Minibinder variants against a bacterial pyridoxamine 5'-phosphate oxidase family protein

The target is a pyridoxamine 5'-phosphate oxidase family protein from bacteria.

Target sequence: MKLEEVLKPGGRGVIATASKGGEVNTAVYAVPHVVDEGTVAWGMTDGRTWDNVRQNPHAAYVYFAAGEGFRGARLTLSLLRTEDSGEMLAKIRQRTAKVSPGNPEAVRHVAYFKVVETRPLV

Starting binder sequence: MSESARKLLSVLKGIDPSLAQEVLDEFNKLPGDPTPKQQRKILEKVLRRRGVDSEDAFGFTQFAFEQAKMQ

Every structure and binding outcome described here comes from computational prediction, not from measurement.

The first candidate has serine in place of the binder's Asp53 and ranks worse than the starting design. Asp53 sits in a loop and only grazes the target's Arg48, yet with serine the binder cannot be placed reliably. The loss of a negative charge near that arginine may be the reason.

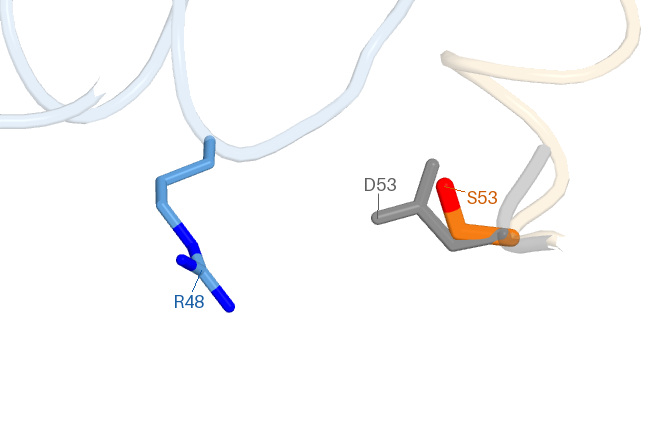
Serine in place of Asp53 near target Arg48, with the old side chain in gray, the new one in orange and the target in blue. Dashes in these pictures mark polar contacts in a single prediction; the text counts only contacts that most of the models share.

Asparagine in place of Glu55, in the binder's fourth helix, is predicted to weaken binding relative to the start. The glutamate hydrogen bonds to the target's Tyr29 and Thr49 and to the backbone of Arg48 and Thr49. Asparagine, shorter and uncharged, probably cannot reproduce this network, and the binder's position becomes uncertain.

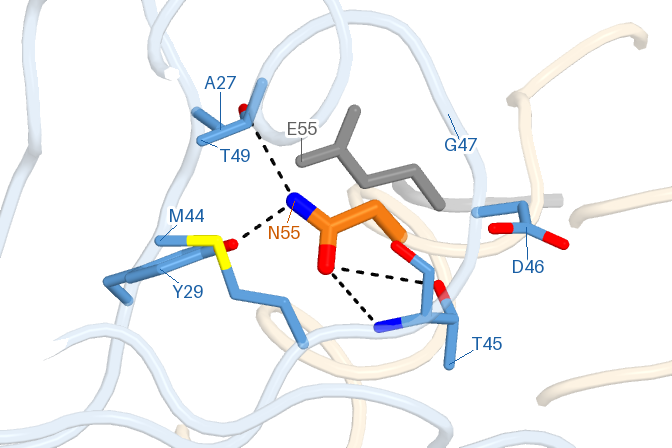
Asparagine in place of Glu55, with target Tyr29, Gly47 and Thr49.

Tyrosine in place of the binder's Asp53 is a predicted loss against the starting design. No dependable arrangement of the complex emerges, which suggests that a neutral ring is a poor substitute for a carboxylate near the target's Arg48.

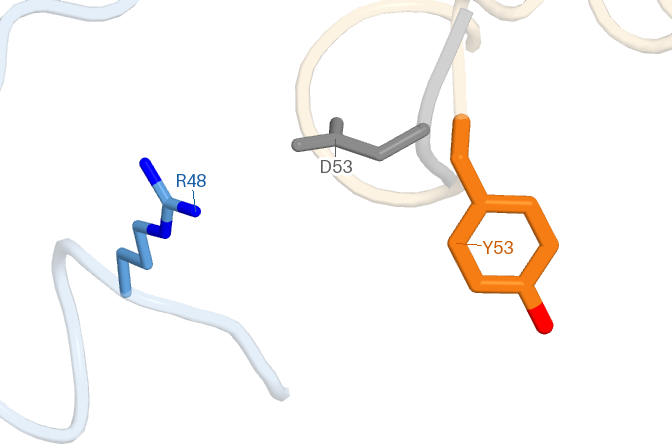
Tyrosine in place of Asp53, with target Arg48.

With leucine in place of Glu55, the binder ranks worse than the start. A hydrocarbon side chain cannot accept the hydrogen bonds that glutamate takes from the target's Tyr29, Arg48 and Thr49, which may be why the prediction does not settle on a binding mode.

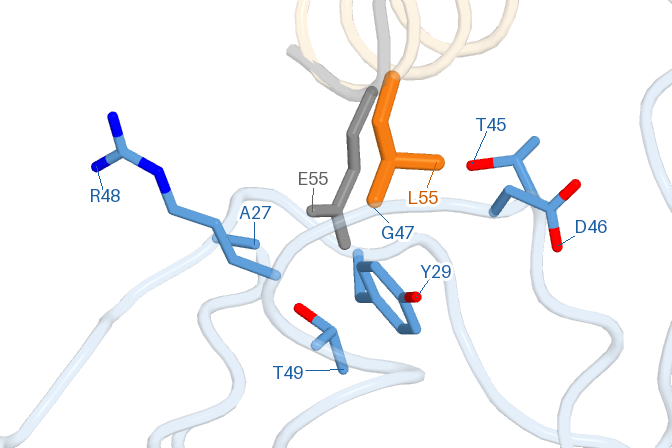
Leucine in place of Glu55, overlaid on the earlier design's pose, with target Tyr29, Arg48 and Thr49.

Glutamine in place of the binder's Asp53 is predicted to destabilize the starting complex. Although polar, it leaves the placement as doubtful as serine and tyrosine do. These replacements differ widely in size but are all neutral, pointing to charge as the useful property beside the target's Arg48.

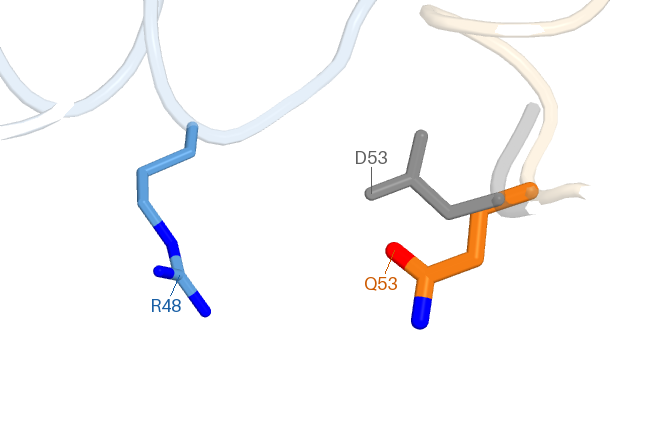
Glutamine in place of Asp53, with target Arg48.

Phenylalanine in place of the binder's Glu55 ranks worse, so the start remains the best design so far. The candidate has no trustworthy docked position. A bulky nonpolar ring seems ill suited to the target backbone at Arg48 and Thr49, where glutamate finds hydrogen bond donors.

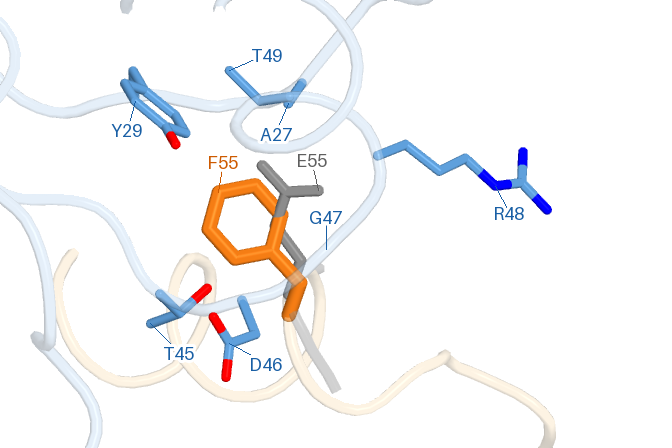
Phenylalanine in place of Glu55, overlaid on the earlier design's pose, with target Tyr29, Arg48 and Thr49.

Tyrosine in place of Gln62, in the binder's fourth helix, gives a large predicted gain. Glutamine rests against the target's Val99 and hydrogen bonds to Ser100. Tyrosine gives up that bond but lies against Ala30, Thr96, Val99 and Ser100, so it probably fills this part of the site more completely.

Nearby, binder Arg40 gains a hydrogen bond to the backbone of target Pro101 and contact with Asn103, while binder Phe58 reaches target Thr96. The binder's Phe65 loses contact with target Val99, and its Gln67 loses a bond to the backbone of target Gly10. Tyr62 is carried forward.

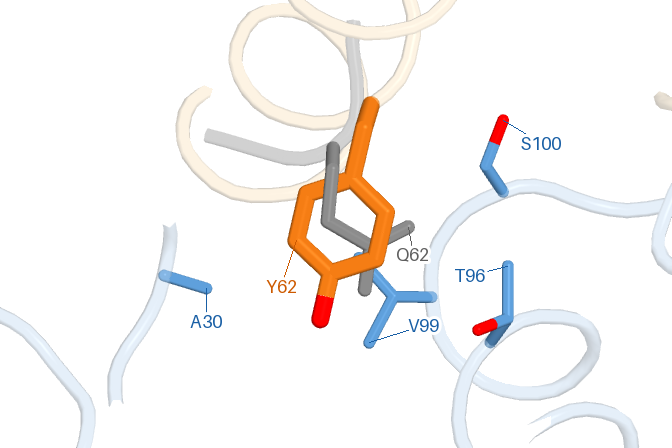
Tyrosine in place of Gln62, with target Ala30, Thr96, Val99 and Ser100.

Leucine in place of Phe58, one helical turn earlier in the binder, ranks far worse than the Tyr62 design. The phenylalanine nestles among the target's Thr45, Thr96, Ala106 and Val107, whereas leucine touches only Thr96. The binder also shifts, rearranging the contacts of its Lys37 and Arg40 around target Pro101 and Gly102. Leucine is hydrophobic but apparently too small to span this pocket.

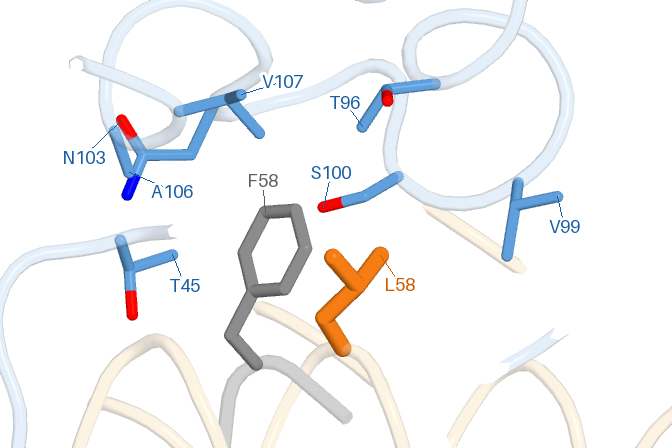
Leucine in place of Phe58, with target Thr45, Thr96, Ala106 and Val107.

Histidine in place of Phe65, further along the same binder helix, is predicted to weaken binding greatly. In the best design so far, Phe65 leans on the target's Pro101, while histidine merely brushes Val99 and Ser100. Binder Arg40 also trades its hydrogen bond to the Pro101 backbone for simple contact. The smaller, more polar ring is probably a poorer cover for the nonpolar proline.

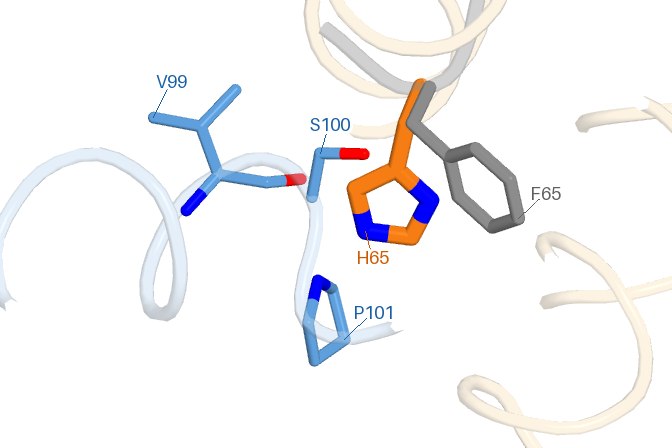
Histidine in place of Phe65, with target Val99, Ser100 and Pro101.

Valine in place of the binder's Phe58 is a large predicted loss. It is shorter even than leucine, and the binder no longer docks convincingly. Both results suggest that the space among the target's Thr45, Thr96, Ala106 and Val107 needs the reach of a ring.

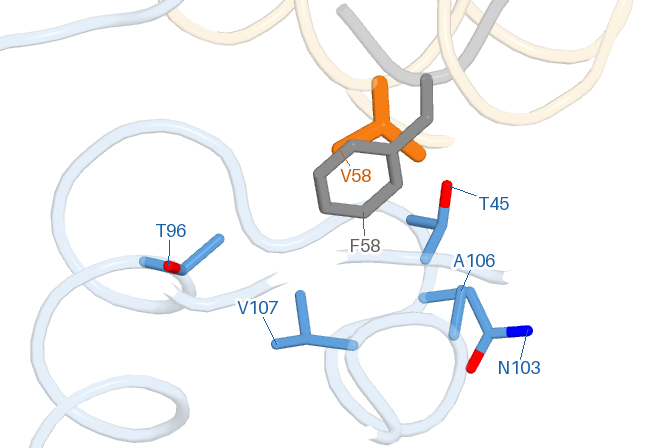
Valine in place of Phe58, with target Thr45, Thr96, Ala106 and Val107.

Tyrosine in place of Phe63, also in the binder's fourth helix, is predicted to stabilize the complex. In the Tyr62 design, Phe63 contacts the target's Arg12, Val28, Tyr29 and Ala30. Tyrosine keeps only Arg12 but adds a hydrogen bond to it, presumably through the new hydroxyl.

Binder Gln67 regains its bond to the backbone of target Gly10, and binder Lys69 and Met70 settle against target Val99 and Gly10, respectively. These gains appear to outweigh losing the hydrogen bond from binder Glu55 to target Tyr29 and a salt bridge from binder Glu66 to target Arg12. The best design so far now carries Tyr62 and Tyr63.

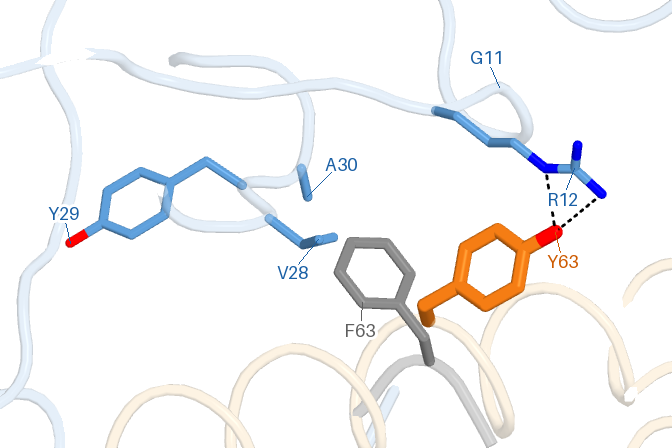
Tyrosine in place of Phe63, with target Arg12, Val28, Tyr29 and Ala30.

Aspartate in place of Lys69, near the binder's C-terminus, leaves the ranking about the same and is not kept. Lysine hydrogen bonds to the backbone of the target's Lys98 and touches Val99, while aspartate makes no consistent contact. Since even a charge reversal is tolerated, those interactions likely contribute little.

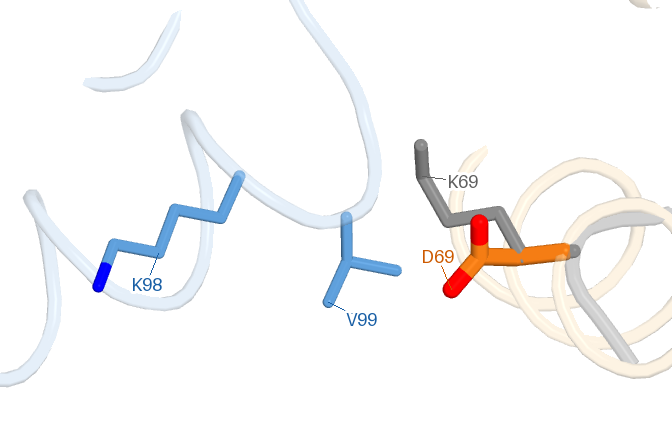
Aspartate in place of Lys69, with target Lys98 and Val99.

Glutamine in place of Asp56, early in the binder's fourth helix, ranks far worse than the best design so far. Asp56 makes only glancing contact with the target's Ala27, yet with glutamine the binder's location is unresolved. The contacts do not explain so large an effect.

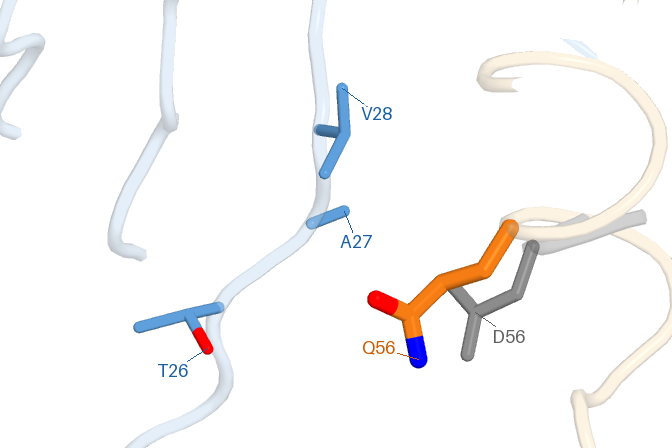
Glutamine in place of Asp56, with target Thr26, Ala27 and Val28.

Alanine in place of Arg40, in the binder's third helix, is predicted to strengthen binding. Arginine hydrogen bonds to the target's backbone at Pro101 and Gly102 and lies along Gly102 and Asn103. Alanine simply sits against Pro101, and the binder's Lys41 takes over at Gly102, touching it and bonding to its backbone.

The binder's Pro36 and Lys37 lose their contacts with this target loop, and its Glu66 exchanges contact with target Val99 for Pro9. A small side chain may let the helix fit the loop more comfortably, without the cost of immobilizing a flexible arginine. Ala40 joins the two tyrosines in the best design so far.

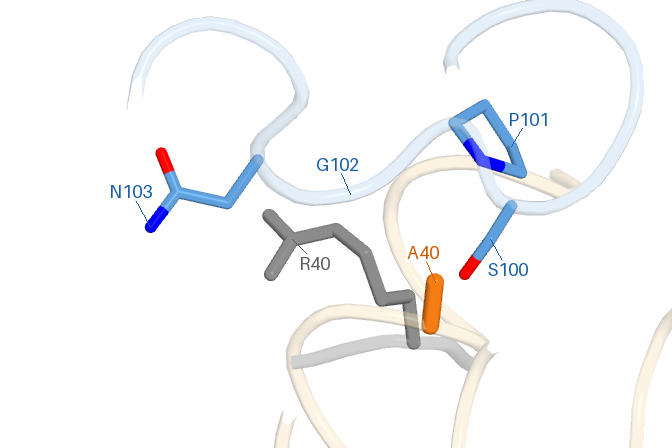
Alanine in place of Arg40, with target Ser100, Pro101, Gly102 and Asn103.

Aspartate in place of the binder's Glu55 is a predicted loss against the Ala40 design. It keeps the hydrogen bond to the backbone of the target's Arg48 and touches Gly47, but lacks glutamate's bonds to the backbone and side chain of Thr49. The charge is unchanged, so length appears to matter here as well.

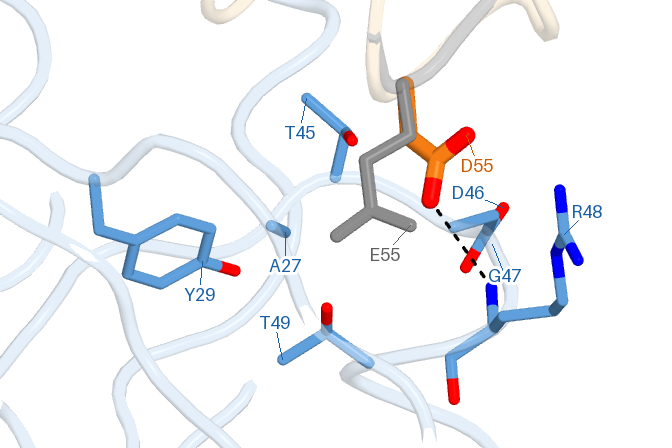
Aspartate in place of Glu55, with target Gly47, Arg48 and Thr49.

Tyrosine in place of the binder's Glu55 is predicted to destabilize the complex severely. The prediction offers no credible bound geometry. Although tyrosine can hydrogen bond, a hydroxyl on a rigid ring probably cannot engage the target's Arg48 and Thr49 as the carboxylate does.

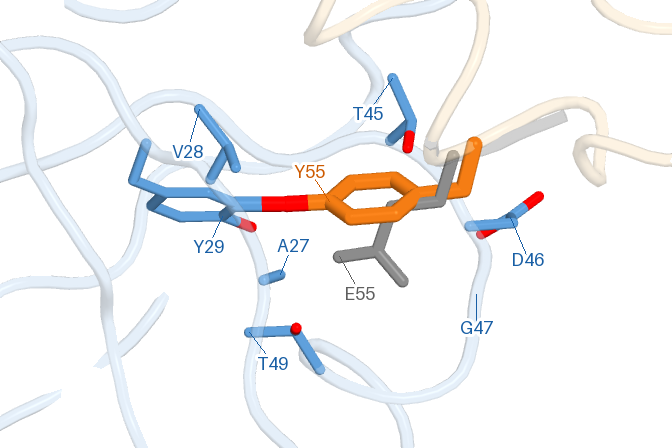
Tyrosine in place of Glu55, with target Tyr29, Gly47 and Thr49.

With tyrosine in place of Glu66, in the binder's fourth helix, the candidate ranks worse. Like glutamate, tyrosine contacts the target's Pro9 and Gly10 and bonds to the Gly10 backbone, and it reaches Val99 too. However, binder Gln67 loses its hydrogen bond to Gly10 and binder Met70 its contact there. The ring may cost its neighbors more than it adds.

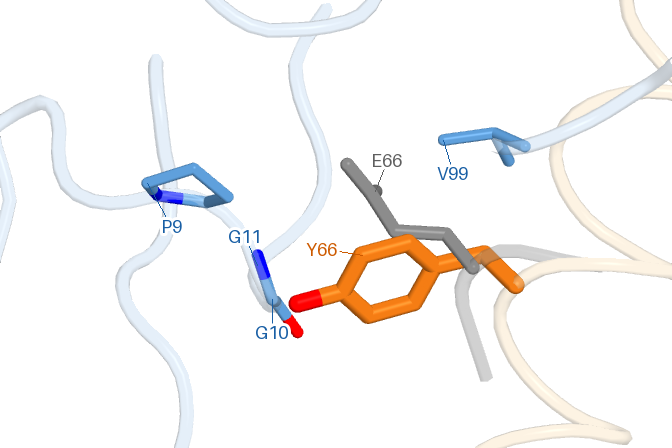
Tyrosine in place of Glu66, with target Pro9, Gly10 and Val99.

Histidine in place of the binder's Lys69 leaves predicted binding essentially unchanged and is not adopted. It stays against the target's Val99 but drops the bond to the Lys98 backbone. As with aspartate, that bond seems dispensable.

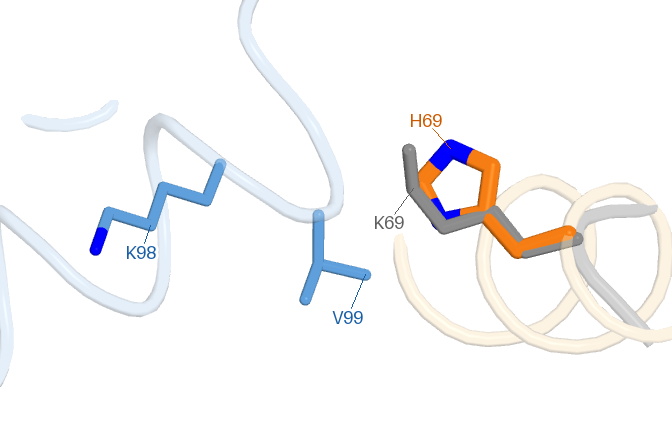
Histidine in place of Lys69, with target Lys98 and Val99.

Isoleucine in place of Thr61, in the binder's fourth helix, ranks about level with the best design so far and is not carried forward. Either side chain only skims the target's Ser100, which may explain the indifference. Binder Pro36 regains contact with target Pro101, while binder Lys41 lets go of target Gly102 and binder Phe65 of target Val99, with no evident net effect.

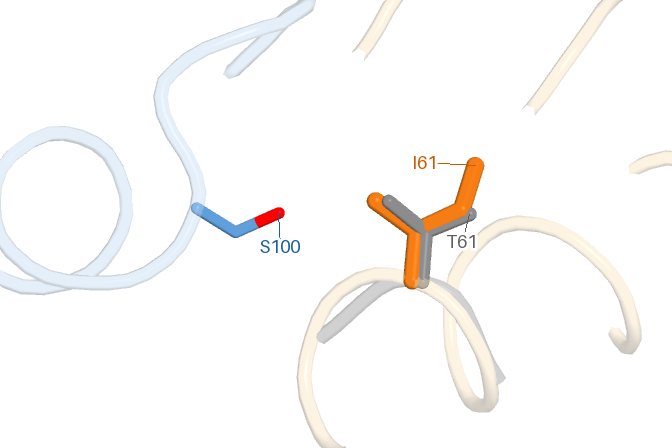
Isoleucine in place of Thr61, with target Ser100.

The best design overall has alanine in place of Arg40, tyrosine in place of Gln62 and tyrosine in place of Phe63. It ranks far better than the start, and its interface is predicted with confidence.

Final binder sequence: MSESARKLLSVLKGIDPSLAQEVLDEFNKLPGDPTPKQQAKILEKVLRRRGVDSEDAFGFTYYAFEQAKMQ

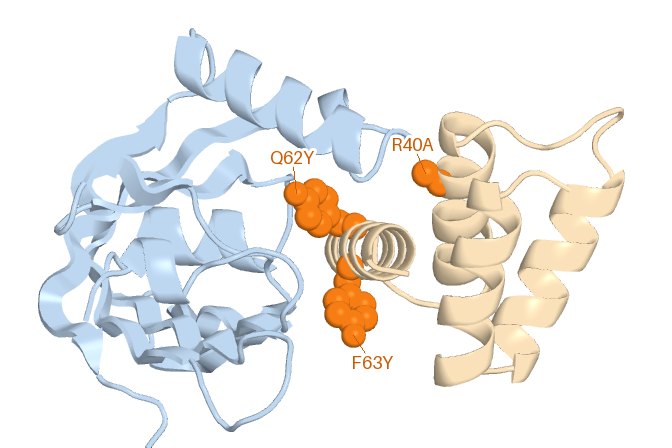
The whole final complex, with the target in pale blue, the binder in pale orange and the changed side chains Ala40, Tyr62 and Tyr63 as orange spheres.

Against this target, the predictions favor a binder helix with large aromatic side chains along one face. Binder Phe58 fits among target Thr45, Ala106 and Val107, and binder Phe65 covers target Val99 to Pro101. Between them, Tyr62 brings the largest predicted gain, spanning target Ala30, Thr96, Val99 and Ser100. At binder position 63, a tyrosine that hydrogen bonds to target Arg12 is preferred to phenylalanine, and at position 40 a small alanine against target Pro101 is preferred to arginine.

The predictions also favor keeping the binder's acidic cluster. Asp53 forms a salt bridge with target Arg48 in the final model, Glu55 has the charge and reach to bond with target Thr49 and the Arg48 backbone, and Asp56 is favored over glutamine for reasons the contacts leave open. The changes to avoid in the binder are neutral residues at these positions, a shorter acid at 55, smaller aliphatic side chains at 58, histidine at 65 and tyrosine at 66. Positions 61 and 69 tolerate the replacements tried, with no predicted gain.